Side-chain replacements in a minibinder directed at an arsenate reductase

An arginine flanked by a proline and a cysteine marks the binding site on the target, arsenate reductase (glutaredoxin) from the Bacteroidota/Chlorobiota group. It sits in a loop, on a surface rich in other arginines and lysines. The binder is a helical miniprotein of 63 residues. All complex structures are predicted, and effects on binding are estimated from these models rather than measured.

Target sequence: MLKIYHNPRCAKSRAGLKYLQDKGLEPEIRLYLKEEFTESELADVLMRMNKAPQEIIRTQEKIYKTNFKGKNFNRDEWIKILIEYPKLIQRPIVVSKHKAIFADPAENMEEIF

Starting binder sequence: GLSEEVKEAFEEQLEEYREKMKKKGKKVTLKELIEYGSEDVDDPEDEKFLREVAEEIYREMNQ

Every replacement is made in the binder. Each step is built on and compared with the reference, the best design up to that point, which is initially the starting binder.

Step 1. p.Val6Ile + p.Asp42Ser is predicted to impair binding. In the reference, Val6 of helix 1 rests against target Arg14, and loop residue Asp42 hydrogen-bonds to the backbone of target Ala11. The variant cannot be placed reliably, and the effects of the bulkier isoleucine and the shorter, neutral serine cannot be separated.

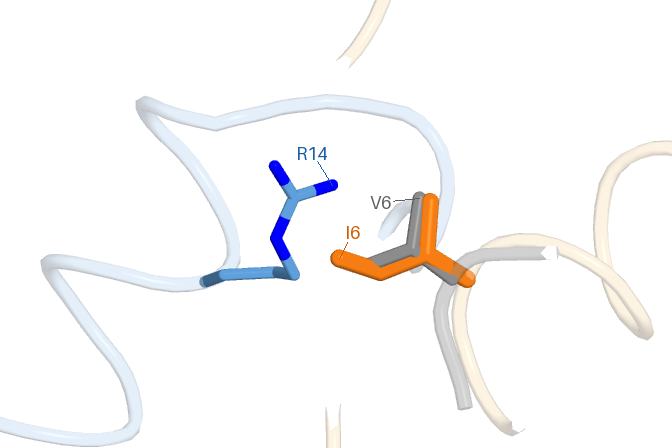
The p.Val6Ile site beside target Arg14, with the old side chain in gray, the new one in orange and the target in blue. These views use one predicted model apiece and draw its polar contacts as dashes; the text follows the consensus of the predictions, so the two can differ.

Step 2. With p.Phe10Ile + p.Glu12Ala + p.Asp40Glu, predicted binding is reduced. In helix 1, Phe10 lies against target Arg9 and Glu12 forms a salt bridge with target Lys34. Asp40, in helix 2, hydrogen-bonds to target Asn7 and both packs and pairs its charge with Arg9. The new contacts are uncertain, but alanine cannot keep a salt bridge, and glutamate may reach too far.

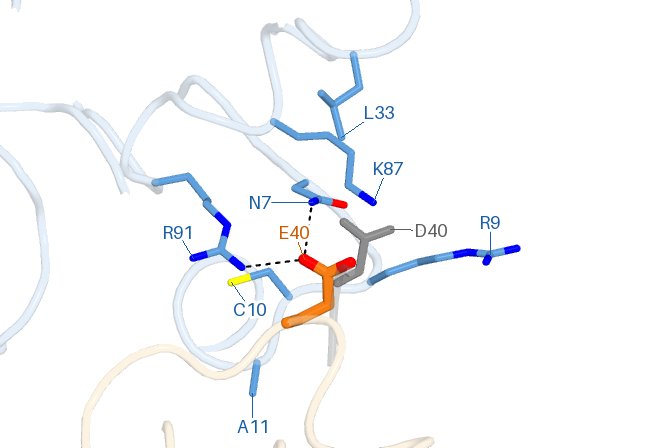
The p.Asp40Glu site with target residues including Asn7, Arg9 and Arg91.

Step 3. p.Asp40Lys is predicted to impair binding. Although no dependable pose emerges, the chemistry suggests a cause: the carboxylate that engages target Asn7 and Arg9 gives way to a positive charge, which the arginine should repel.

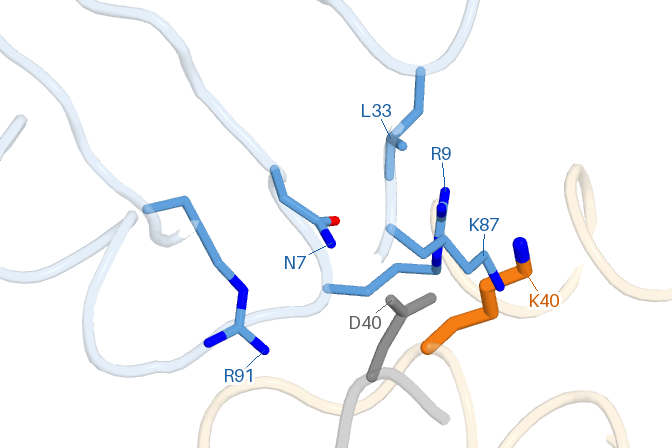
p.Asp40Lys overlaid on the reference pose, near target Asn7, Arg9, Lys87 and Arg91.

Step 4. For p.Phe10Tyr + p.Glu39Tyr + p.Asp42Gln, predicted binding is reduced. Tyrosine cannot reproduce the salt bridge from Glu39, in helix 2, to target Lys87, and the side chains facing target Arg9 and Ala11 change at the same time. With the variant's placement unresolved, no single replacement can be blamed.

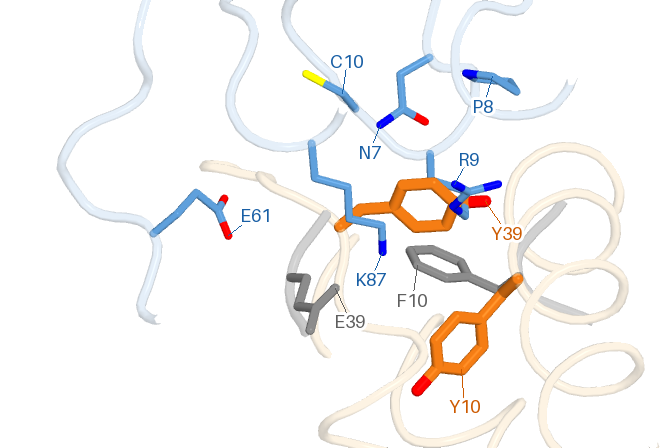
p.Phe10Tyr + p.Glu39Tyr superimposed on the reference pose, with target Arg9, Glu61 and Lys87.

Step 5. p.Asp42Leu reduces predicted binding. Leucine resembles aspartate in shape, but its side chain cannot hydrogen-bond to the backbone of target Ala11. A hydrophobic group may also be ill suited to this basic surface, although the model is too uncertain to show it.

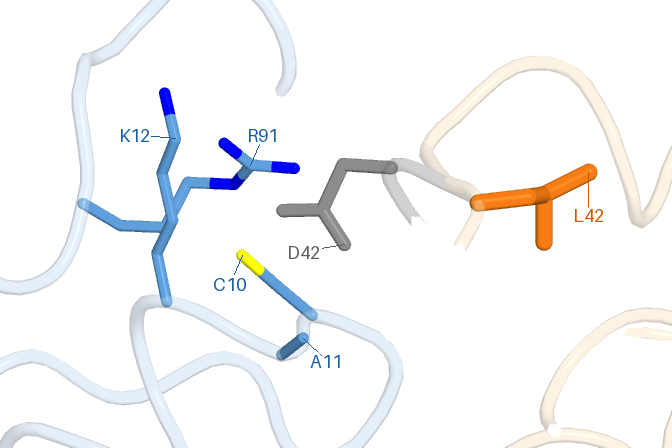
The p.Asp42Leu site with target Cys10, Ala11, Lys12 and Arg91.

Step 6. p.Asp43Ser leaves predicted binding essentially unchanged, and the reference stays. Loop residue Asp43 lies against target Ala11, whose methyl group offers nothing to a charge. The carboxylate therefore seems dispensable, though the serine variant has no trustworthy pose.

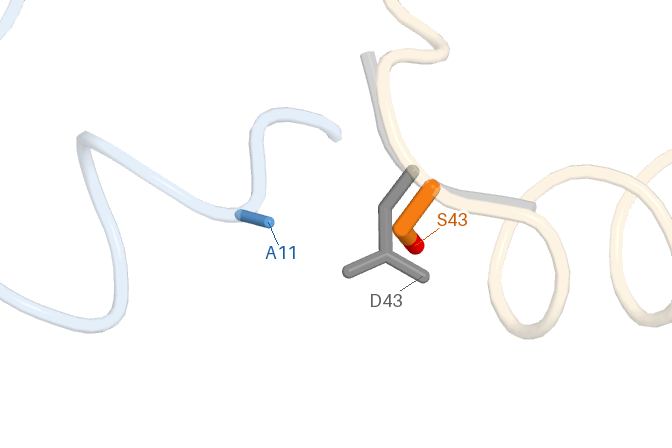
The p.Asp43Ser site next to target Ala11.

Step 7. p.Phe10Val + p.Glu39Asp is predicted to impair binding. Both side chains shrink, so valine may cover less of target Arg9 and aspartate may fall short of target Lys87. The modelled complex is not definite enough to confirm either idea.

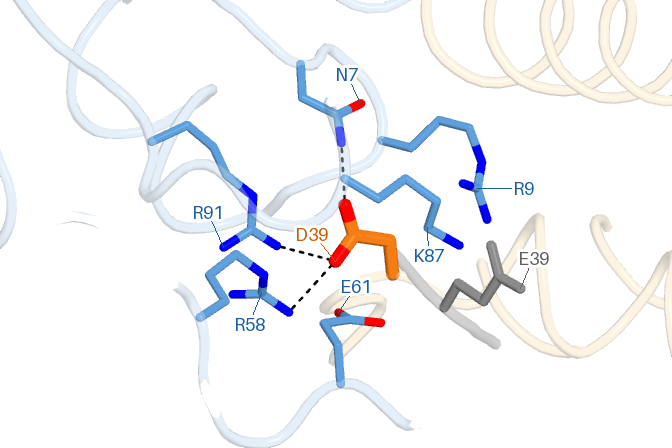
The p.Glu39Asp site with target residues including Arg58, Glu61 and Lys87.

Step 8. After p.Phe10Leu + p.Asp40Asn, predicted binding is reduced. Target Arg9 loses both an aromatic neighbour and a charged partner, since asparagine can form hydrogen bonds but no salt bridge. Either loss could matter, and the new arrangement remains undetermined.

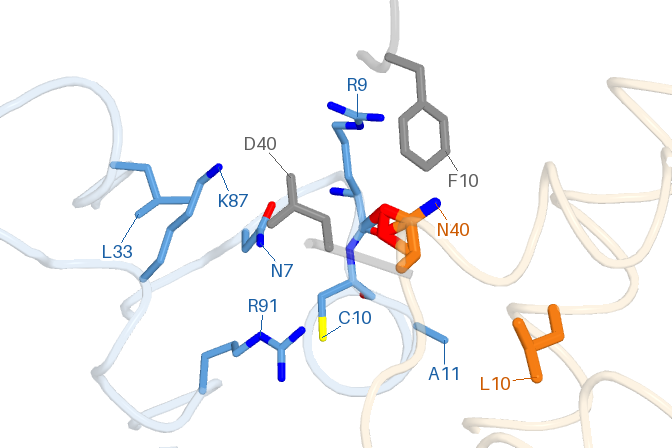
p.Phe10Leu + p.Asp40Asn with target Asn7, Arg9 and nearby residues.

Step 9. p.Glu11Arg + p.Asp43Ile is predicted to improve binding, and the variant becomes the reference. Ile43 meets target Ala11 as the aspartate does, and a hydrocarbon is plausibly the better match for a methyl group. Position 11, in helix 1, has no consistent contact with the target before or after. The contacts thus point to Ile43, but an indirect contribution from Arg11 is not excluded.

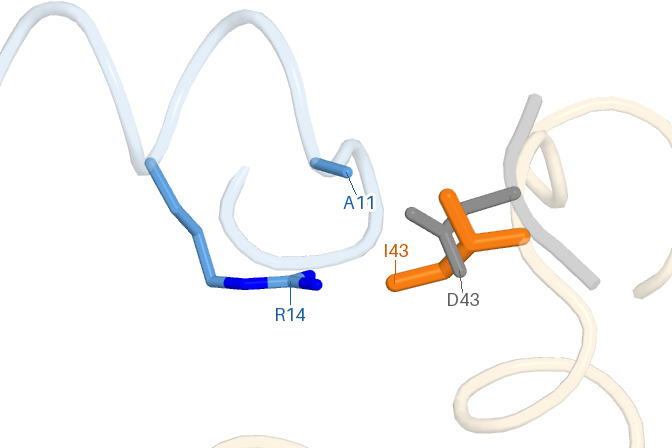
The p.Asp43Ile site with target Ala11 and Arg14.

Step 10. With p.Leu2Thr + p.Asp42Pro, predicted binding is sharply reduced. In the reference, Leu2 of helix 1 only grazes target Arg14, and Asp42 now just brushes target Cys10, Lys12 and Arg91. Such light contacts do not explain the loss, and the variant has no reliable pose. Proline may distort the loop that carries Ile43.

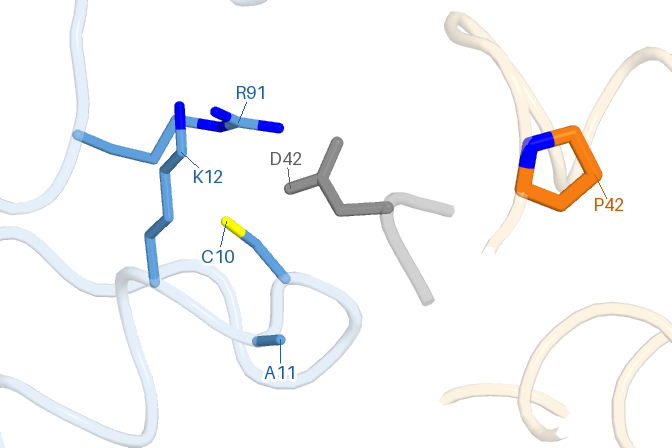
p.Asp42Pro overlaid on the reference pose, with target Cys10, Ala11, Lys12 and Arg91.

Step 11. p.Phe10Glu + p.Asp40Arg + p.Asp46Glu is predicted to impair binding severely. The ring against target Arg9 is removed, and the acid paired with that arginine becomes a base. Asp46 of helix 3, which forms a salt bridge with target Arg14, is lengthened. The new contacts are unknown, but repulsion at position 40 would agree with step 3.

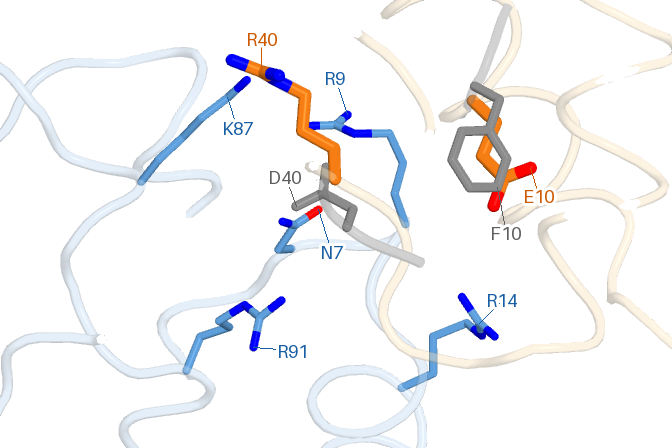
p.Phe10Glu + p.Asp40Arg laid over the reference pose, with target Asn7, Arg9, Arg14 and Arg91.

Step 12. For p.Asp42Glu + p.Asp46Phe, predicted binding is greatly reduced. Position 42 keeps its charge, whereas phenylalanine at 46 cannot form the salt bridge to target Arg14. That loss is the likelier cause, although it is not tested alone and the binder's placement is doubtful.

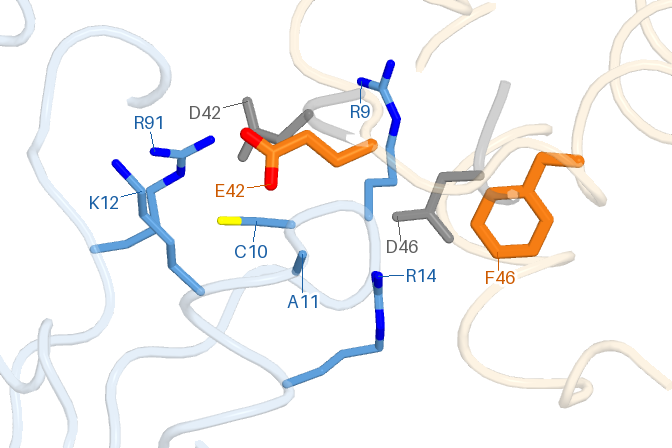
p.Asp42Glu + p.Asp46Phe with target residues including Lys12, Arg14 and Arg91.

Step 13. p.Glu39Ser improves predicted binding and is carried forward. Glu39 pairs with target Lys87 but also lies close to the like charge of target Glu61. Ser39 hydrogen-bonds to Lys87 and, through its own backbone, to target Arg58. A small, neutral, polar residue probably relieves the repulsion while keeping useful contacts. The aspartate and tyrosine tried here in earlier combinations are, respectively, still acidic and much larger.

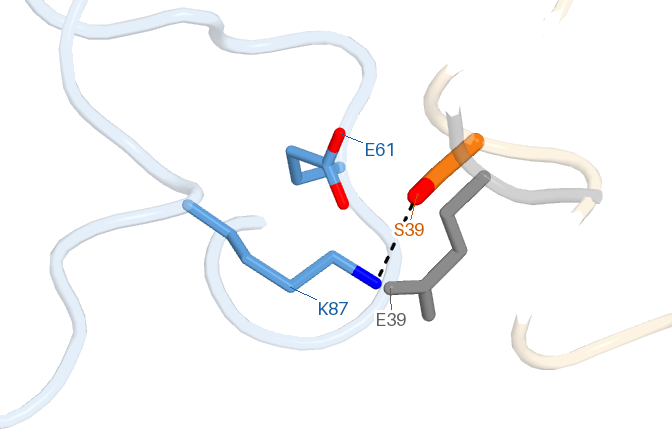
The p.Glu39Ser site with target Glu61 and Lys87.

Step 14. p.Phe10Tyr is predicted to impair binding strongly. The only addition is a hydroxyl on the ring that lies against target Arg9, yet the complex is no longer modelled with confidence. The hydroxyl may be hard to accommodate in this particular reference, but the contacts do not show why.

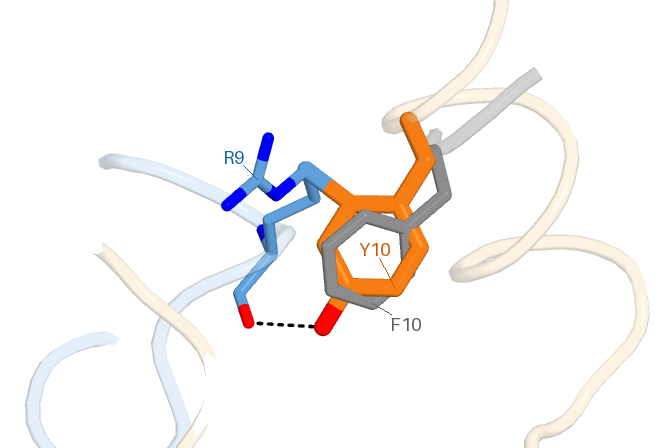
The p.Phe10Tyr site beside target Arg9.

Step 15. With p.Phe10Tyr + p.Tyr36Ile, predicted binding is again much reduced. Tyr36, in helix 2, hydrogen-bonds to target Lys87 through its own backbone. Isoleucine could in principle keep that bond, but the pose is unresolved. Since Tyr10 alone causes a large loss in this reference, little can be concluded about Ile36.

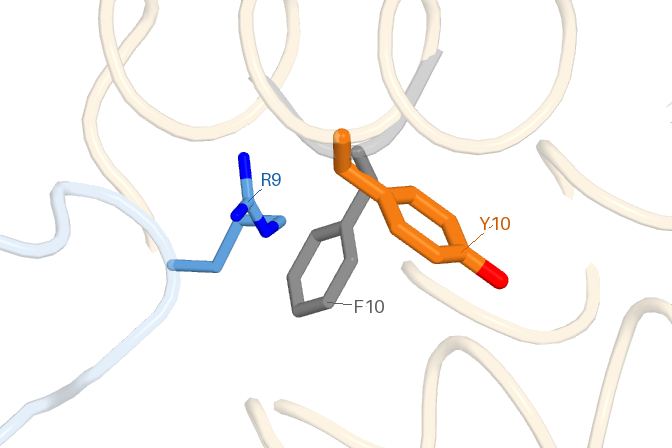
p.Phe10Tyr superimposed on the reference pose, with target Arg9.

Step 16. After p.Gln13Glu, predicted binding is about the same, and the replacement is not retained. Glu13, in helix 1, preserves the packing against target Arg9 and adds salt bridges to it and to target Lys87. Meanwhile, binder Asp40 trades its bridge with target Arg91 for one with Lys87, and binder Asp42 picks up Arg91. The added pairing may be offset by this rearrangement or by the cost of stripping water from another charge.

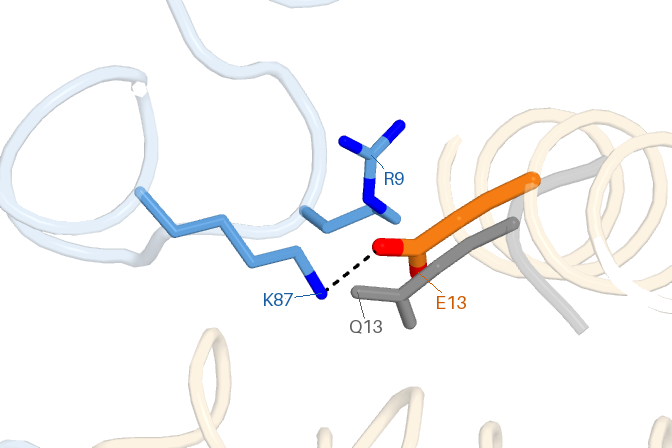
The p.Gln13Glu site with target Arg9 and Lys87.

Step 17. p.Phe10Tyr + p.Val41Ala + p.Asp42Glu is predicted to improve binding, and all three replacements enter the reference. Tyr10 keeps the packing against target Arg9 and adds a hydrogen bond to that residue's backbone. Loop position 41 has no persistent target contact as valine or alanine. Asp42 skims target Cys10 and Lys12, while Glu42 lightly contacts target Lys12, Arg58, Gln60 and Arg91. The contrast with step 14 suggests that one or both loop replacements let the tyrosine settle where its hydroxyl finds a partner.

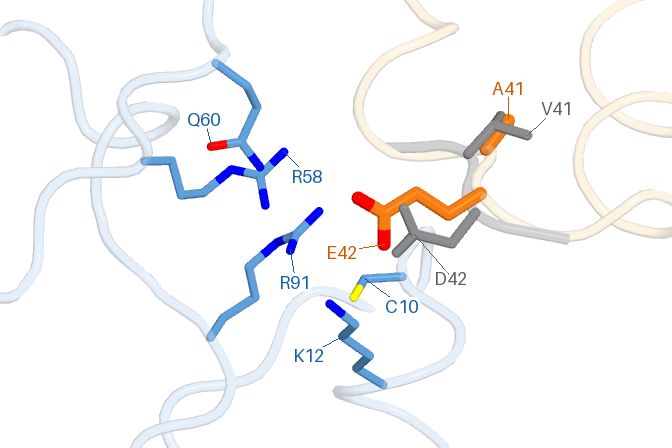
p.Val41Ala + p.Asp42Glu with target Cys10, Lys12, Arg58, Gln60 and Arg91.

Step 18. p.Ala9Glu + p.Gln13Tyr + p.Asp40Gln greatly reduces predicted binding. In helix 1, Ala9 fits against target Pro8 and Gln13 against target Arg9, so larger residues may crowd the target's loop. Glutamine also cannot maintain the salt bridges from Asp40 to target Arg9 and Arg91. No credible pose is available to distinguish these effects.

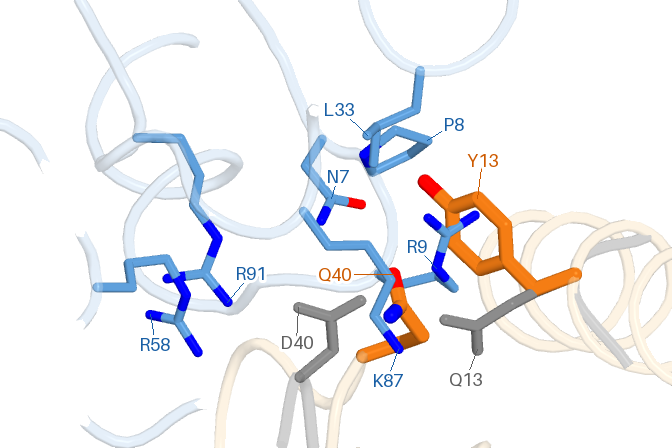
p.Gln13Tyr + p.Asp40Gln overlaid on the reference pose, with target Asn7, Pro8, Arg9 and Arg91.

The best design overall is that of step 17, whose predicted binding is far better than that of the starting binder and whose interface is modelled with confidence. It carries p.Phe10Tyr + p.Glu11Arg + p.Glu39Ser + p.Val41Ala + p.Asp42Glu + p.Asp43Ile.

Final binder sequence: GLSEEVKEAYREQLEEYREKMKKKGKKVTLKELIEYGSSDAEIPEDEKFLREVAEEIYREMNQ

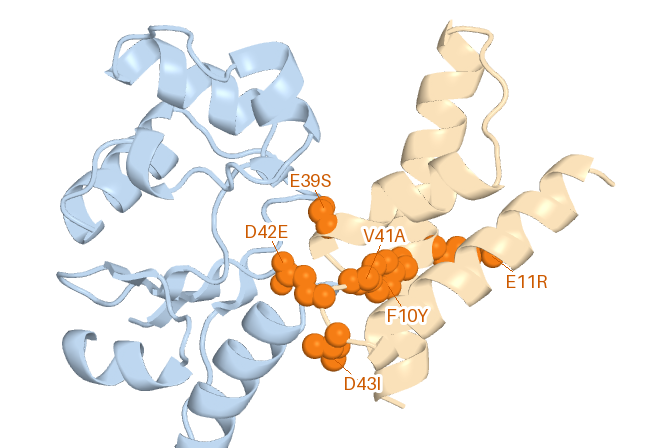
The final complex, with the target in pale blue, the binder in pale orange and the side chains that differ from the start as orange spheres.

The predictions favor a binder that surrounds target Arg9 with an aspartate at position 40, an aromatic ring at 10 and glutamine or glutamate at 13. Asp40 also engages target Asn7 and Arg91, and every variant that replaces it has reduced predicted binding. Around this core, binder Val6 and Asp46 meet target Arg14, binder Ala9 meets target Pro8, and binder Glu12 and the Tyr36 backbone engage target Lys34 and Lys87, respectively.

The models also prefer a small, neutral, polar residue at binder position 39, where the final serine hydrogen-bonds to target Glu61 and keeps its backbone bond to target Arg58. They favor an acid at 42 and, probably, a hydrophobic residue at 43 against target Ala11. They disfavor a positive charge at 40, leucine at 42, and combinations that put proline at 42 or replace Asp46. Extra negative charge is not automatically helpful on this basic surface, and tyrosine at 10 is favored only in the company of Ala41 and Glu42.